# Fitting a nanobody to a starfish fibrinogen-like domain

A site built mostly from loops, with aromatic rings lying among polar and acidic groups, poses a mixed chemical problem. A partner must cover the nonpolar surface while compensating the polar groups for the water they lose. The target here, a fibrinogen C-terminal domain-containing protein from a sea star (Asteroidea), presented such a site to a nanobody (VHH).

Target sequence, possibly one domain of the protein: MQVDCSISSTEIQPSVLVDNAWIKRSCQDFAMEGHVVSGIYTIYPTALSHGLQVYCDMETDGGGWIVIQRRQDGSVDFYRDWADYQVGFGDLSGEFWIGNDILRNLTEKGTWQLRVDLEDWDNVAVYADYGQFQVLGDKYKLWVGSYIANSTAGDSLSSHNGKYFTTKDQDNDNGVYNCAEFSKGGWWYDNCYHSNLNGMYMYYQTQGDPASDGIVWSSWKEMLSLKKSSIKIKRLLV

Starting nanobody: QVQLQESGGGLVQAGGSLRLSCAASGSLLENMEVGWYRQAPGKQREFVAISWFELEYEAGSVKGRFTISRDNAKNTVYLQMNSLEPEDTAVYYCNVKFGSDRYWGQGTQVTVSA

Backbone model:
Amino acid sequence: MQVDCSISSTEIQPSVLVDNAWIKRSCQDFAMEGHVVSGIYTIYPTALSHGLQVYCDMETDGGGWIVIQRRQDGSVDFYRDWADYQVGFGDLSGEFWIGNDILRNLTEKGTWQLRVDLEDWDNVAVYADYGQFQVLGDKYKLWVGSYIANSTAGDSLSSHNGKYFTTKDQDNDNGVYNCAEFSKGGWWYDNCYHSNLNGMYMYYQTQGDPASDGIVWSSWKEMLSLKKSSIKIKRLLV
Amino acid sequence: QVQLQESGGGLVQAGGSLRLSCAASGSLLENMEVGWYRQAPGKQREFVAISWFELEYEAGSVKGRFTISRDNAKNTVYLQMNSLEPEDTAVYYCNVKFGSDRYWGQGTQVTVSA
């Protein structure tokens, strides 16, 4: 058969079995083939009709992480409209948000774990791990759970479970005021937050100068704005 | 325009307690970042405590001894200060942040004698 057999289409070739070995659907597929260099890779997730460029972290905790957010130097404005948060913004080689549509599509199926890496202005690094992460629906509802107790940052995200995403021009929180306007970011706000990783970048942050609109992970550094953050996801293999 | 009036300062013996109050007029404190700062003679002003929505934090040097709270019905923020020591002697200022603007009170003196 030119393809075979009878009913099979040209499309279902014997080389389709090789298809799984060549098609990389995630950063994890590259990591399992021995790629150990973090950087920009093209993946082909089944939820999308074409390839997606992502930053793969191949060095942290076994590698294979898709980075969905990074803060490091204030080069990108995160006080953005709903439309910008839907499609994503910034640069994969610097600061960025991957986009809520991409997050919803990537996490639609399977079980995804989430890792947050944080750094303060004393260059101390901590992390938080979550065994469950999903973004659902037209308001990008957060599903997050299974906080891993040996994490060093403490838990500032579980209290946001079940909340909708809010930006300065789309208020989906339960408060009287738009939390994104007060917190200067886009996040799964309630009234308002225990974490605010998409907040304003605060140069020269010092102890004793809290910043309610800064980059905040309250279980670690209270309301002191952080120097670096990255949020990353990896599909849990069971 | 927000105006802030602190009260409750005074002279107290080491180990004692005081409760500072900050009453606001001209705007509601509900949903605003409000806090307490202090400045000892010859020192820079330092952060003491902050309250914003569901967040309440005290500086490490006073954690466990000082507690910030608010009463939105009275439009008032409090600082409960327990186990006071002479190094707590300072002028205590109430502060509110609205947007990018900060409003300060006049301050209330707290003096802790040995």
């Amino acid at each position: 058969m030119q393809v075979d057999c009878s009913i099979s289409s040209t499309e279902i070739q014997p080389s389709v079995l090789v298809d799984n070995a060549w098609i990389k659907r995630s950063c994890q597929d590259f990591a399992m083939e021995g790629h150990v260099v973090s950087g920009i890779y093209t993946i082909y997730p089944t939820a999308l009709s074409h390839g997606l460029q992502v930053y793969c972290d191949m060095e942290t905790d076994g590698g294979g992480w898709i980075v969905i957010q990074r803060r490091q130097d204030g080069s990108v404005d995160f006080y953005r409209d709903w439309a910008d948060y839907q499609v994503g913004f910034g640069d994969l080689s610097g600061e960025f948000w991957i986009g809520n549509d991409i997050l919803r599509n990537l996490t639609e199926k399977g079980t995804w774990q989430l890792r947050v890496d944080l750094e303060d202005w004393d260059n101390v690094a901590v992390y938080a791990d979550y065994g469950q992460f999903q973004v659902l629906g037209d308001k990008y509802k957060l599903w997050v759970g299974s906080y891993i107790a040996n994490s060093t940052a403490g838990d500032s995200l579980s209290s946001h479970n079940g909340k909708y995403f809010t930006t300065k021009d789309q208020d989906n929180d339960n408060g009287v005021y738009n939390c994104a306007e007060f917190s200067k970011g886009g996040w799964w706000y309630d009234n308002c937050y225990h974490s605010n990783l998409n907040g304003m970048y605060m140069y020269y942050q010092t102890q004793g100068d809290p910043a309610s609109d800064g980059i905040v992970w309250s279980s670690w550094k209270e309301m002191l704005s952080l120097k670096k953050s990255s949020i990353k996801i990896k599909r849990l293999l069971v | 325009q927000v105006q802030l009036q602190e009260s409750g300062g005074g002279l107290v013996q080491a180990g004692g307690s005081l409760r500072l109050s900050c009453a606001a007029s001209g705007s509601l404190l509900e949903n605003m970042e409000v806090g307490w700062y202090r400045q000892a003679p010859g020192k820079q002003r330092e952060f003491v405590a902050i309250s914003w929505f569901e967040l309440e934090y005290e500086a490490g040097s006073v954690k466990g001894r000082f507690t910030i709270s608010r009463d939105n019905a009275k439009n008032t923020v409090y600082l409960q200060m327990n186990s006071l020591e002479p190094e707590d002697t300072a002028v205590y200022y109430c502060n509110v942040k609205f947007g990018s603007d900060r409003y300060w009170g006049q301050g209330t003196q707290v003096t802790v004698s040995a």

Every structure and every verdict on binding came from prediction, not measurement. Residues are numbered sequentially along each chain, not by an antibody scheme. A script chose the mutations and applied them to the best design so far, called the working design. The starting nanobody could not be placed reliably on the target, so its contacts were unknown.

## 1. Y57R+R102L

The first candidate carried Y57R+R102L, in the binding loops CDR2 and CDR3, and computed binding went down. One loop gained a positive charge and the other lost one. Neither design had a dependable pose, so contacts could not explain the loss. The starting sequence remained the working design.

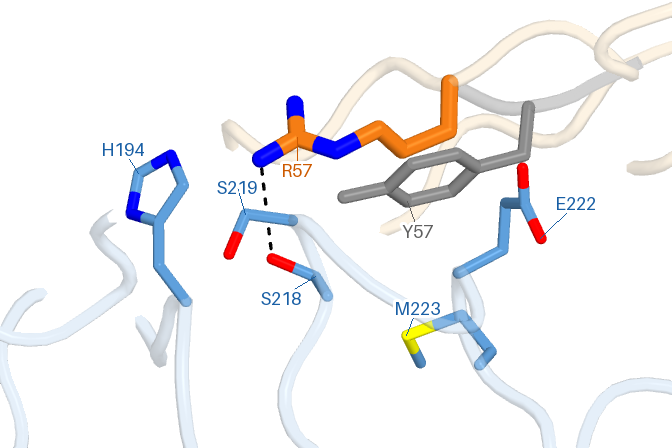
Y57R, with the old side chain in gray, the new one in orange, and target residues including H194, E222 and M223 in blue. Throughout, dashed lines are the polar contacts of just the one model drawn; the discussion ignores those that don't recur across predictions.

## 2. F53Y

F53Y, in CDR2, left computed binding about the same. The tyrosine rested against target N191, though there was no trustworthy earlier pose for comparison. Adding a hydroxyl to the ring appeared to offer little, and F53 was retained.

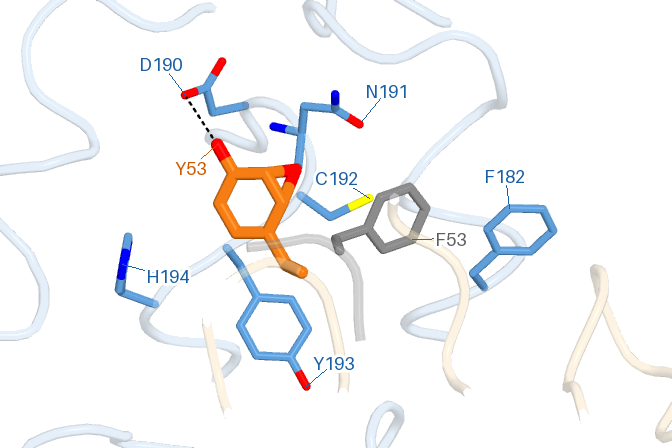
F53Y shown with target F182, N191, C192 and Y193.

## 3. E58K

With E58K in CDR2, the nanobody was expected to bind about as well as before. The lysine formed no lasting contact with the target, which may be why a full charge reversal mattered so little. It was not adopted.

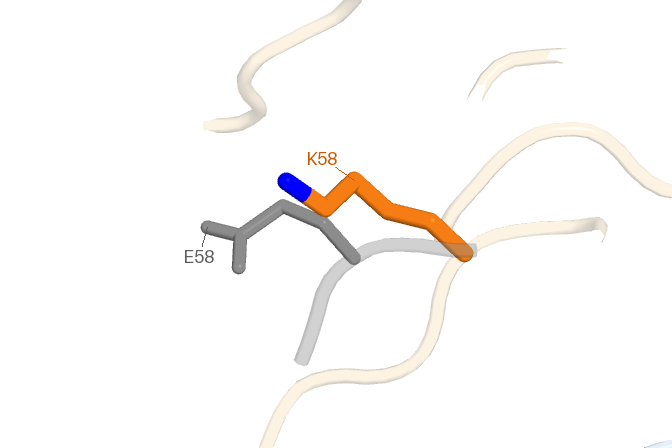
E58K, with no target residue near enough to be drawn.

## 4. F53L+L55I+K97F+R102M

The candidate F53L+L55I+K97F+R102M was expected to be a weaker binder. It reshaped two hydrophobic side chains in CDR2 and replaced two positive ones in CDR3 with nonpolar groups. The binding mode was uncertain both before and after, and no single mutation could be blamed. All four were discarded.

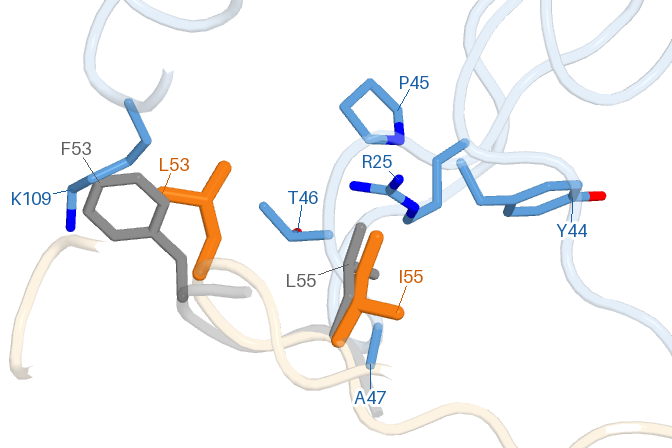
L55I and F53L, with the old binder laid onto the new pose, near target R25, Y44, P45 and K109.

## 5. W52E

Computed binding fell with W52E. This CDR2 mutation exchanged a large aromatic ring system for a carboxylate, which is costly to remove from water. Lost nonpolar surface was a plausible cause, but neither design docked convincingly enough to confirm it. W52 stayed.

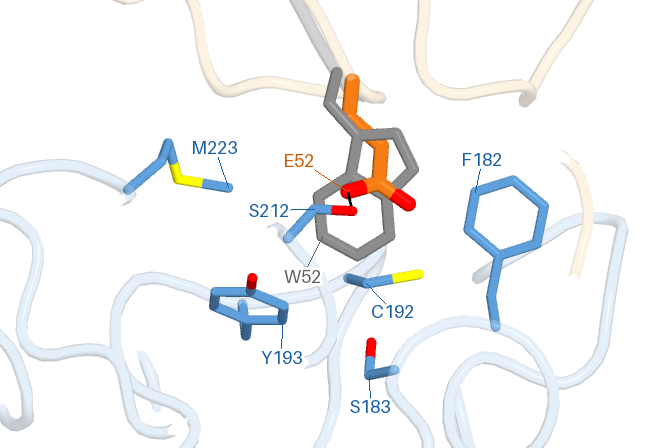
W52E shown with target F182, Y193, S212 and M223.

## 6. N31P

N31P, in CDR1, raised computed binding and gave a new working design. Where the asparagine version had lacked a reliable pose, the proline now lay against target Y177 and F182. Aromatic faces pair well with the C–H groups of a proline ring, so replacing a polar amide probably improved the match. Proline also restricts the backbone, although the contacts could not show whether that helped.

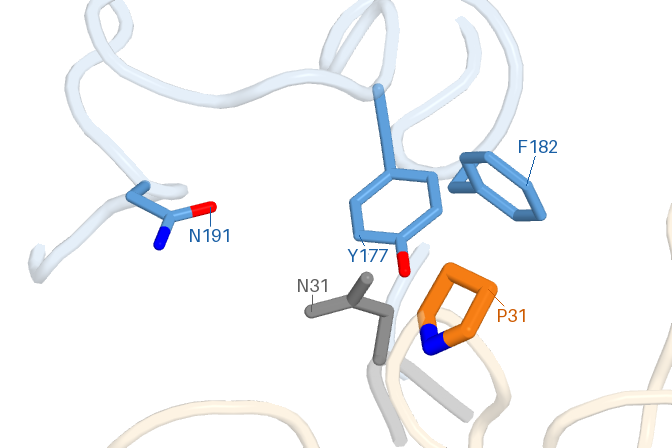
N31P shown with target Y177, F182 and N191.

## 7. E33R

E33R, also in CDR1, was expected to make a weaker binder. The glutamate had hydrogen-bonded to target S212, including its backbone, whereas the arginine version could not be placed with confidence. A longer, positive hydrogen-bond donor probably could not stand in for the carboxylate acceptor. The working design kept E33.

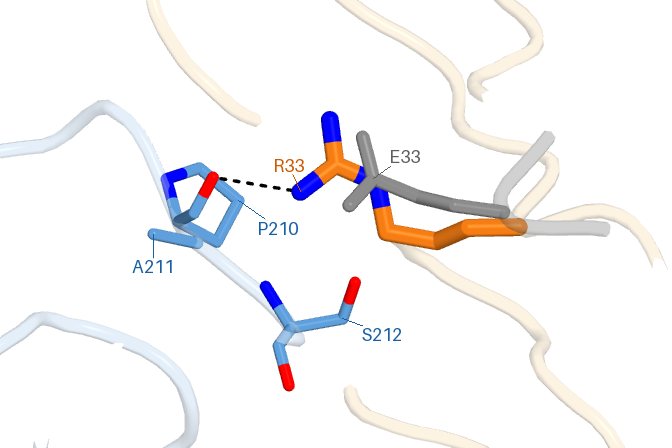
E33R shown with target P210, A211 and S212.

## 8. P31V+E33N+F53E+Y57R

Computed binding dropped sharply with P31V+E33N+F53E+Y57R. All four positions had engaged the target. In CDR1, P31 had met target Y177 and F182, and E33 had bonded to target S212. In CDR2, F53 had covered target Y177, N191 and C192, while Y57 had leaned on target P210, E222 and L224.

No reliable pose survived. Replacing two contacting rings with charged groups may have been costly, but the effects could not be separated. The candidate was dropped.

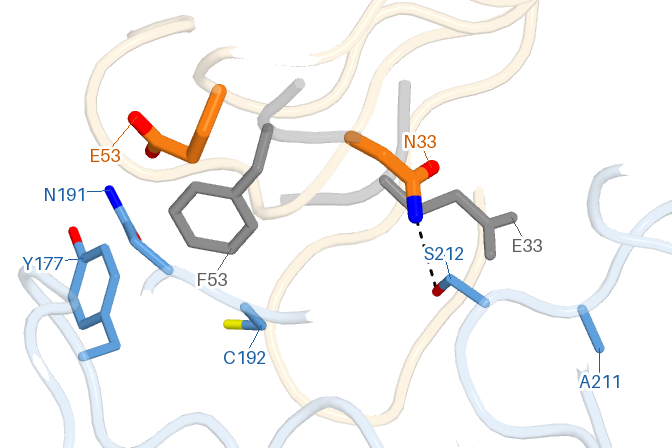
F53E and E33N shown with target Y177, N191, C192 and S212.

## 9. E33Y+W52Y+E54S+G99W

E33Y+W52Y+E54S+G99W, spread over all three CDRs, was expected to give a much weaker binder. Beforehand, E33 had hydrogen-bonded to target S212, and W52 had nestled among target F182, C192, Y193, S212 and M223. E54 had only grazed target N191 and H194, and G99 had no regular partner.

The mutant's placement was uncertain. Positions 33 and 52 had the most contact to lose, though this candidate isolated neither. The working design was unchanged.

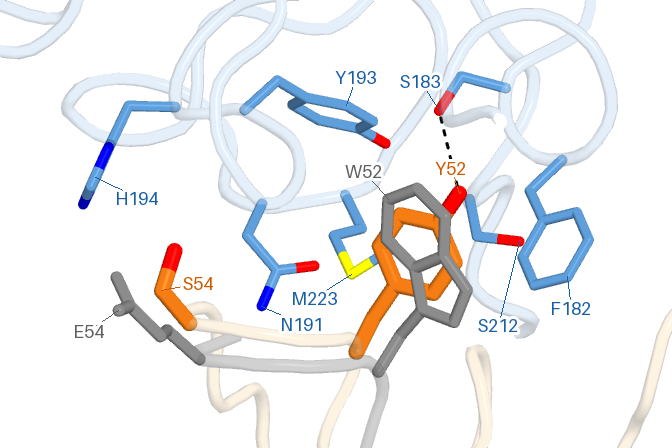
W52Y and E54S shown with target F182, N191, Y193, H194 and M223.

## 10. P31M

P31M made no appreciable difference to computed binding. Methionine reached target Y177 and F182 from CDR1, just as proline had. Since a flexible side chain served equally well, nonpolar contact with these rings seemed more important than proline's rigidity. P31 was kept.

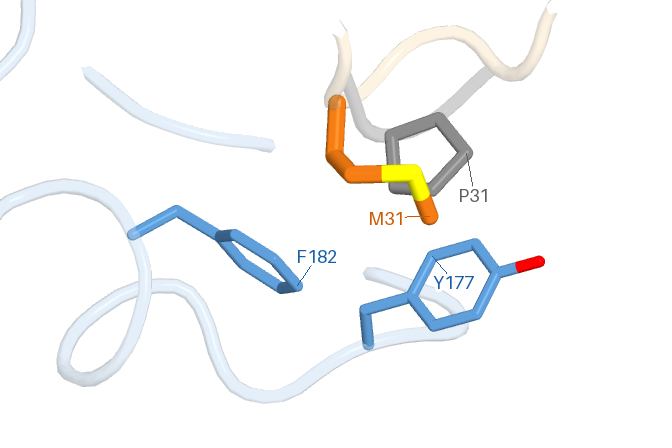
P31M shown with target Y177 and F182.

## 11. I50L+G99E

Computed binding held roughly level with I50L+G99E. In CDR2, leucine sat against target P210 and M223 as its isomer had done. In CDR3, position 99 had no persistent contact as either glycine or glutamate. The interface was apparently little disturbed, and neither mutation was carried forward.

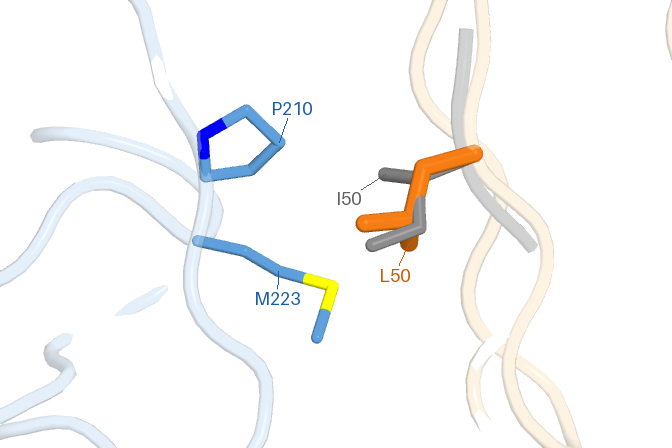
I50L shown with target P210 and M223.

## 12. W52F

With W52F, the nanobody was expected to be a much stronger binder, and it became the working design. The phenylalanine in CDR2 kept the tryptophan's contacts with target F182, Y193 and S212 but gave up those with C192 and M223.

Contacts alone therefore did not explain the gain. One inference is that a compact, wholly nonpolar ring fitted beside the target's aromatics better than the bulkier indole. That reading also agreed with the loss for glutamate and, less directly, with the loss for the combination containing tyrosine.

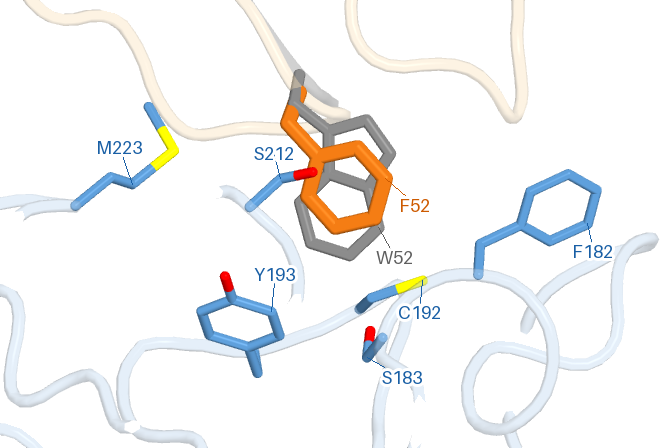
W52F shown with target F182, C192, Y193, S212 and M223.

## 13. P31A

P31A sent computed binding far down. Proline had touched target Y177 and F182, but alanine held on to neither, and the binder's neighboring M32 took up those contacts instead. The disturbance spread: E33 no longer packed against target S212, and F52 exchanged target F182 for M223.

A methyl group was probably too short to fill a place that both proline and methionine could occupy, allowing the interface to shift. The mutation was rejected.

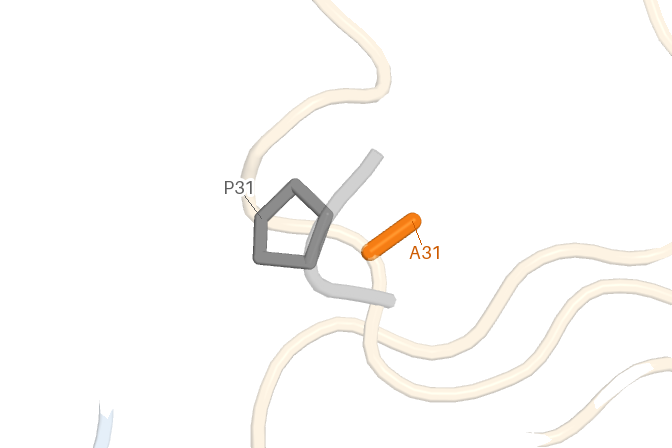
P31A, with the old binder laid onto the new pose and no target residue close enough to be drawn.

## 14. E54H+Y57S

Computed binding went up with the CDR2 pair E54H+Y57S, and both mutations entered the working design. E54 had placed its negative charge near target D190. Histidine instead lay against target H194 and hydrogen-bonded to it and to the backbone of target Y193. At position 57, tyrosine had rested on target E222, while serine touched both P210 and E222 and hydrogen-bonded to the latter.

Relief of charge repulsion and the new polar bonds were both plausible contributors, but neither mutation was tested alone.

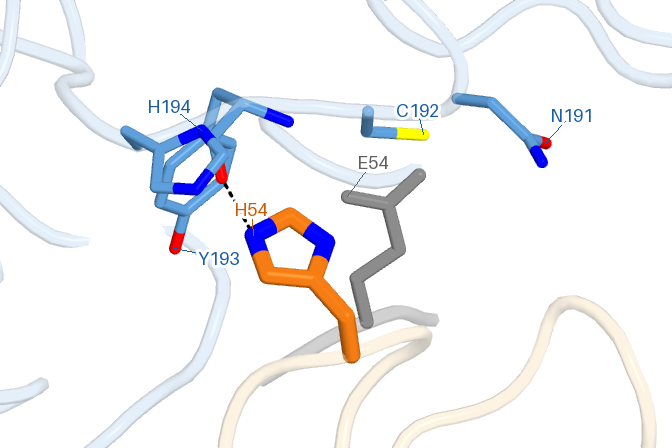
E54H shown with target N191, C192, Y193 and H194.

## 15. L28D+M32L+E56T+S57T

L28D+M32L+E56T+S57T was expected to be a stronger binder and took over as the working design. In CDR1, L28 had only brushed target Y177, whereas aspartate hydrogen-bonded to it, and the binder's E30 lost its own bond to that tyrosine. L32 settled against target F182, where M32 had made no consistent contact.

In CDR2, position 56 remained at the fringe of target E222 and M223. T57 kept serine's packing against target P210 and E222, but hydrogen-bonded to the backbone of M223 instead of to E222. Nearby, F52 gained contact with target M223, and L55 with target S218. Closer packing across both loops may explain the gain, though no one mutation could be credited.

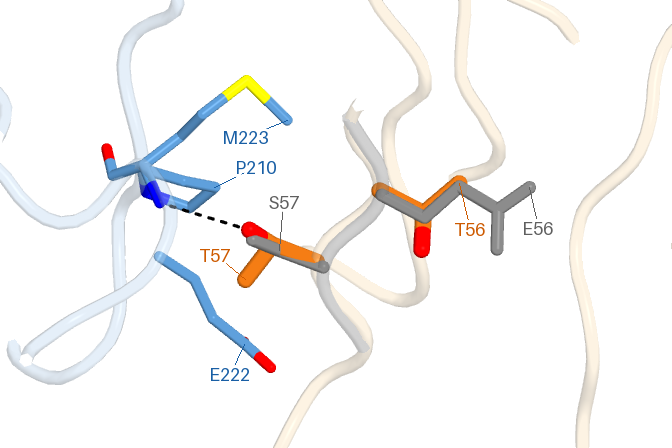
S57T and E56T shown with target P210, E222 and M223.

## 16. P31N+F52W+T57S+K97R

P31N+F52W+T57S+K97R lowered computed binding steeply. Asparagine at 31 still met target Y177 but lost F182, and tryptophan at 52 traded target Y193 for C192. Target Y177 also lost its hydrogen bond with the binder's D28 and its packing with E30.

The other mutations looked milder. S57 kept threonine's contacts and added a hydrogen bond to target E222, and R97 in CDR3 preserved lysine's salt bridge with target D213. The reversals at 31 and 52 were the likeliest causes, since each undid a mutation that had helped on its own. None of the four was kept.

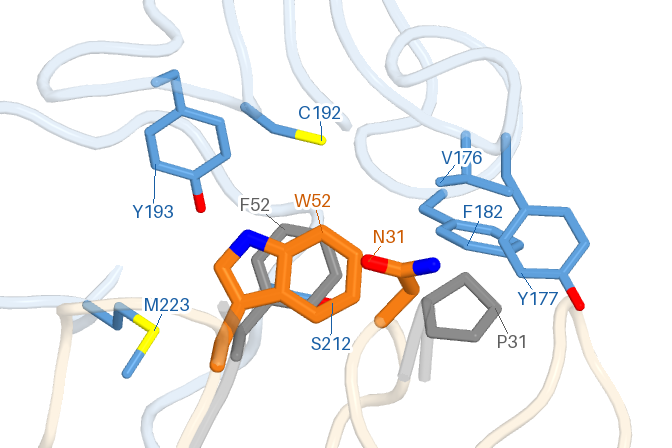
F52W and P31N shown with target Y177, F182, C192, Y193 and M223.

## 17. F98M

F98M, in CDR3, was expected to bind much like the working design. Neither side chain stayed in contact with the target, so the exchange probably had little to act on. F98 remained.

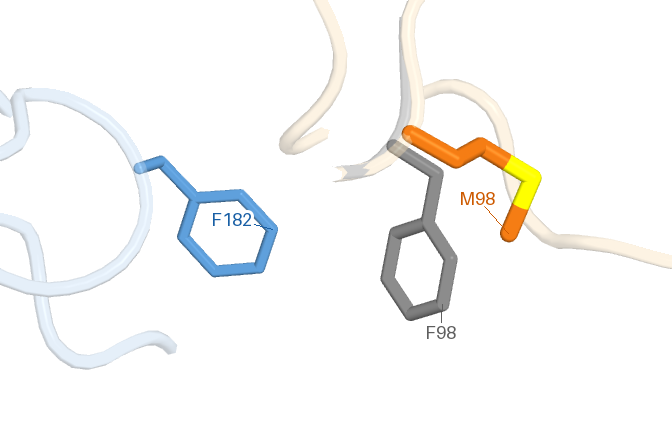
F98M shown with target F182.

## What this target wants from a binder

The best design overall was candidate 15, which differed from the start by L28D+N31P+M32L+W52F+E54H+E56T+Y57T. It had a confidently predicted interface and was expected to be a far stronger binder than the starting nanobody.

Final nanobody: QVQLQESGGGLVQAGGSLRLSCAASGSDLEPLEVGWYRQAPGKQREFVAISFFHLTTEAGSVKGRFTISRDNAKNTVYLQMNSLEPEDTAVYYCNVKFGSDRYWGQGTQVTVSA

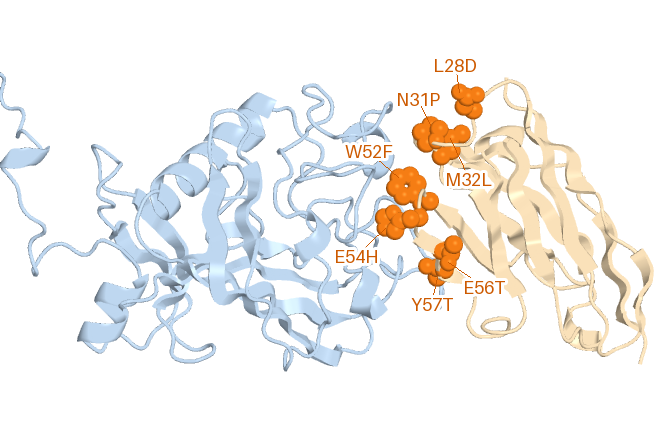
The whole final complex, with the target in pale blue, the binder in pale orange, and the side chains that differ from the start as orange spheres.

The predictions favored nonpolar side chains of well-matched size against the target's aromatic residues. Binder position 31 did best with proline or methionine, each able to span target Y177 and F182. Position 52 did best with phenylalanine, set against target F182 and Y193. Both preferences were supported by single mutations. Around them, the model placed L32 on target F182, F53 on target N191 and C192, and L55 on target Y193, S218 and M223, while I50 and the framework residue F47 covered target P210.

Among the polar positions, the predictions favored keeping glutamate at 33 as an acceptor for target S212. Aspartate at 28, histidine at 54 and a small hydroxyl-bearing residue at 57 also found hydrogen-bond partners, although their support came only from combined mutations. Modelled salt bridges joined the binder's framework K63 to target E222 and its K97 to target D213.

The predictions disfavored alanine or asparagine at binder position 31, arginine at 33, and tryptophan or glutamate at 52. More tentatively, they argued against an acid at 54 near target D190, and against arginine at 57, which appeared only in combinations that lowered computed binding. Positions 58, 98 and 99 made no lasting contact with the target, and the mutations tried there brought no predicted gain.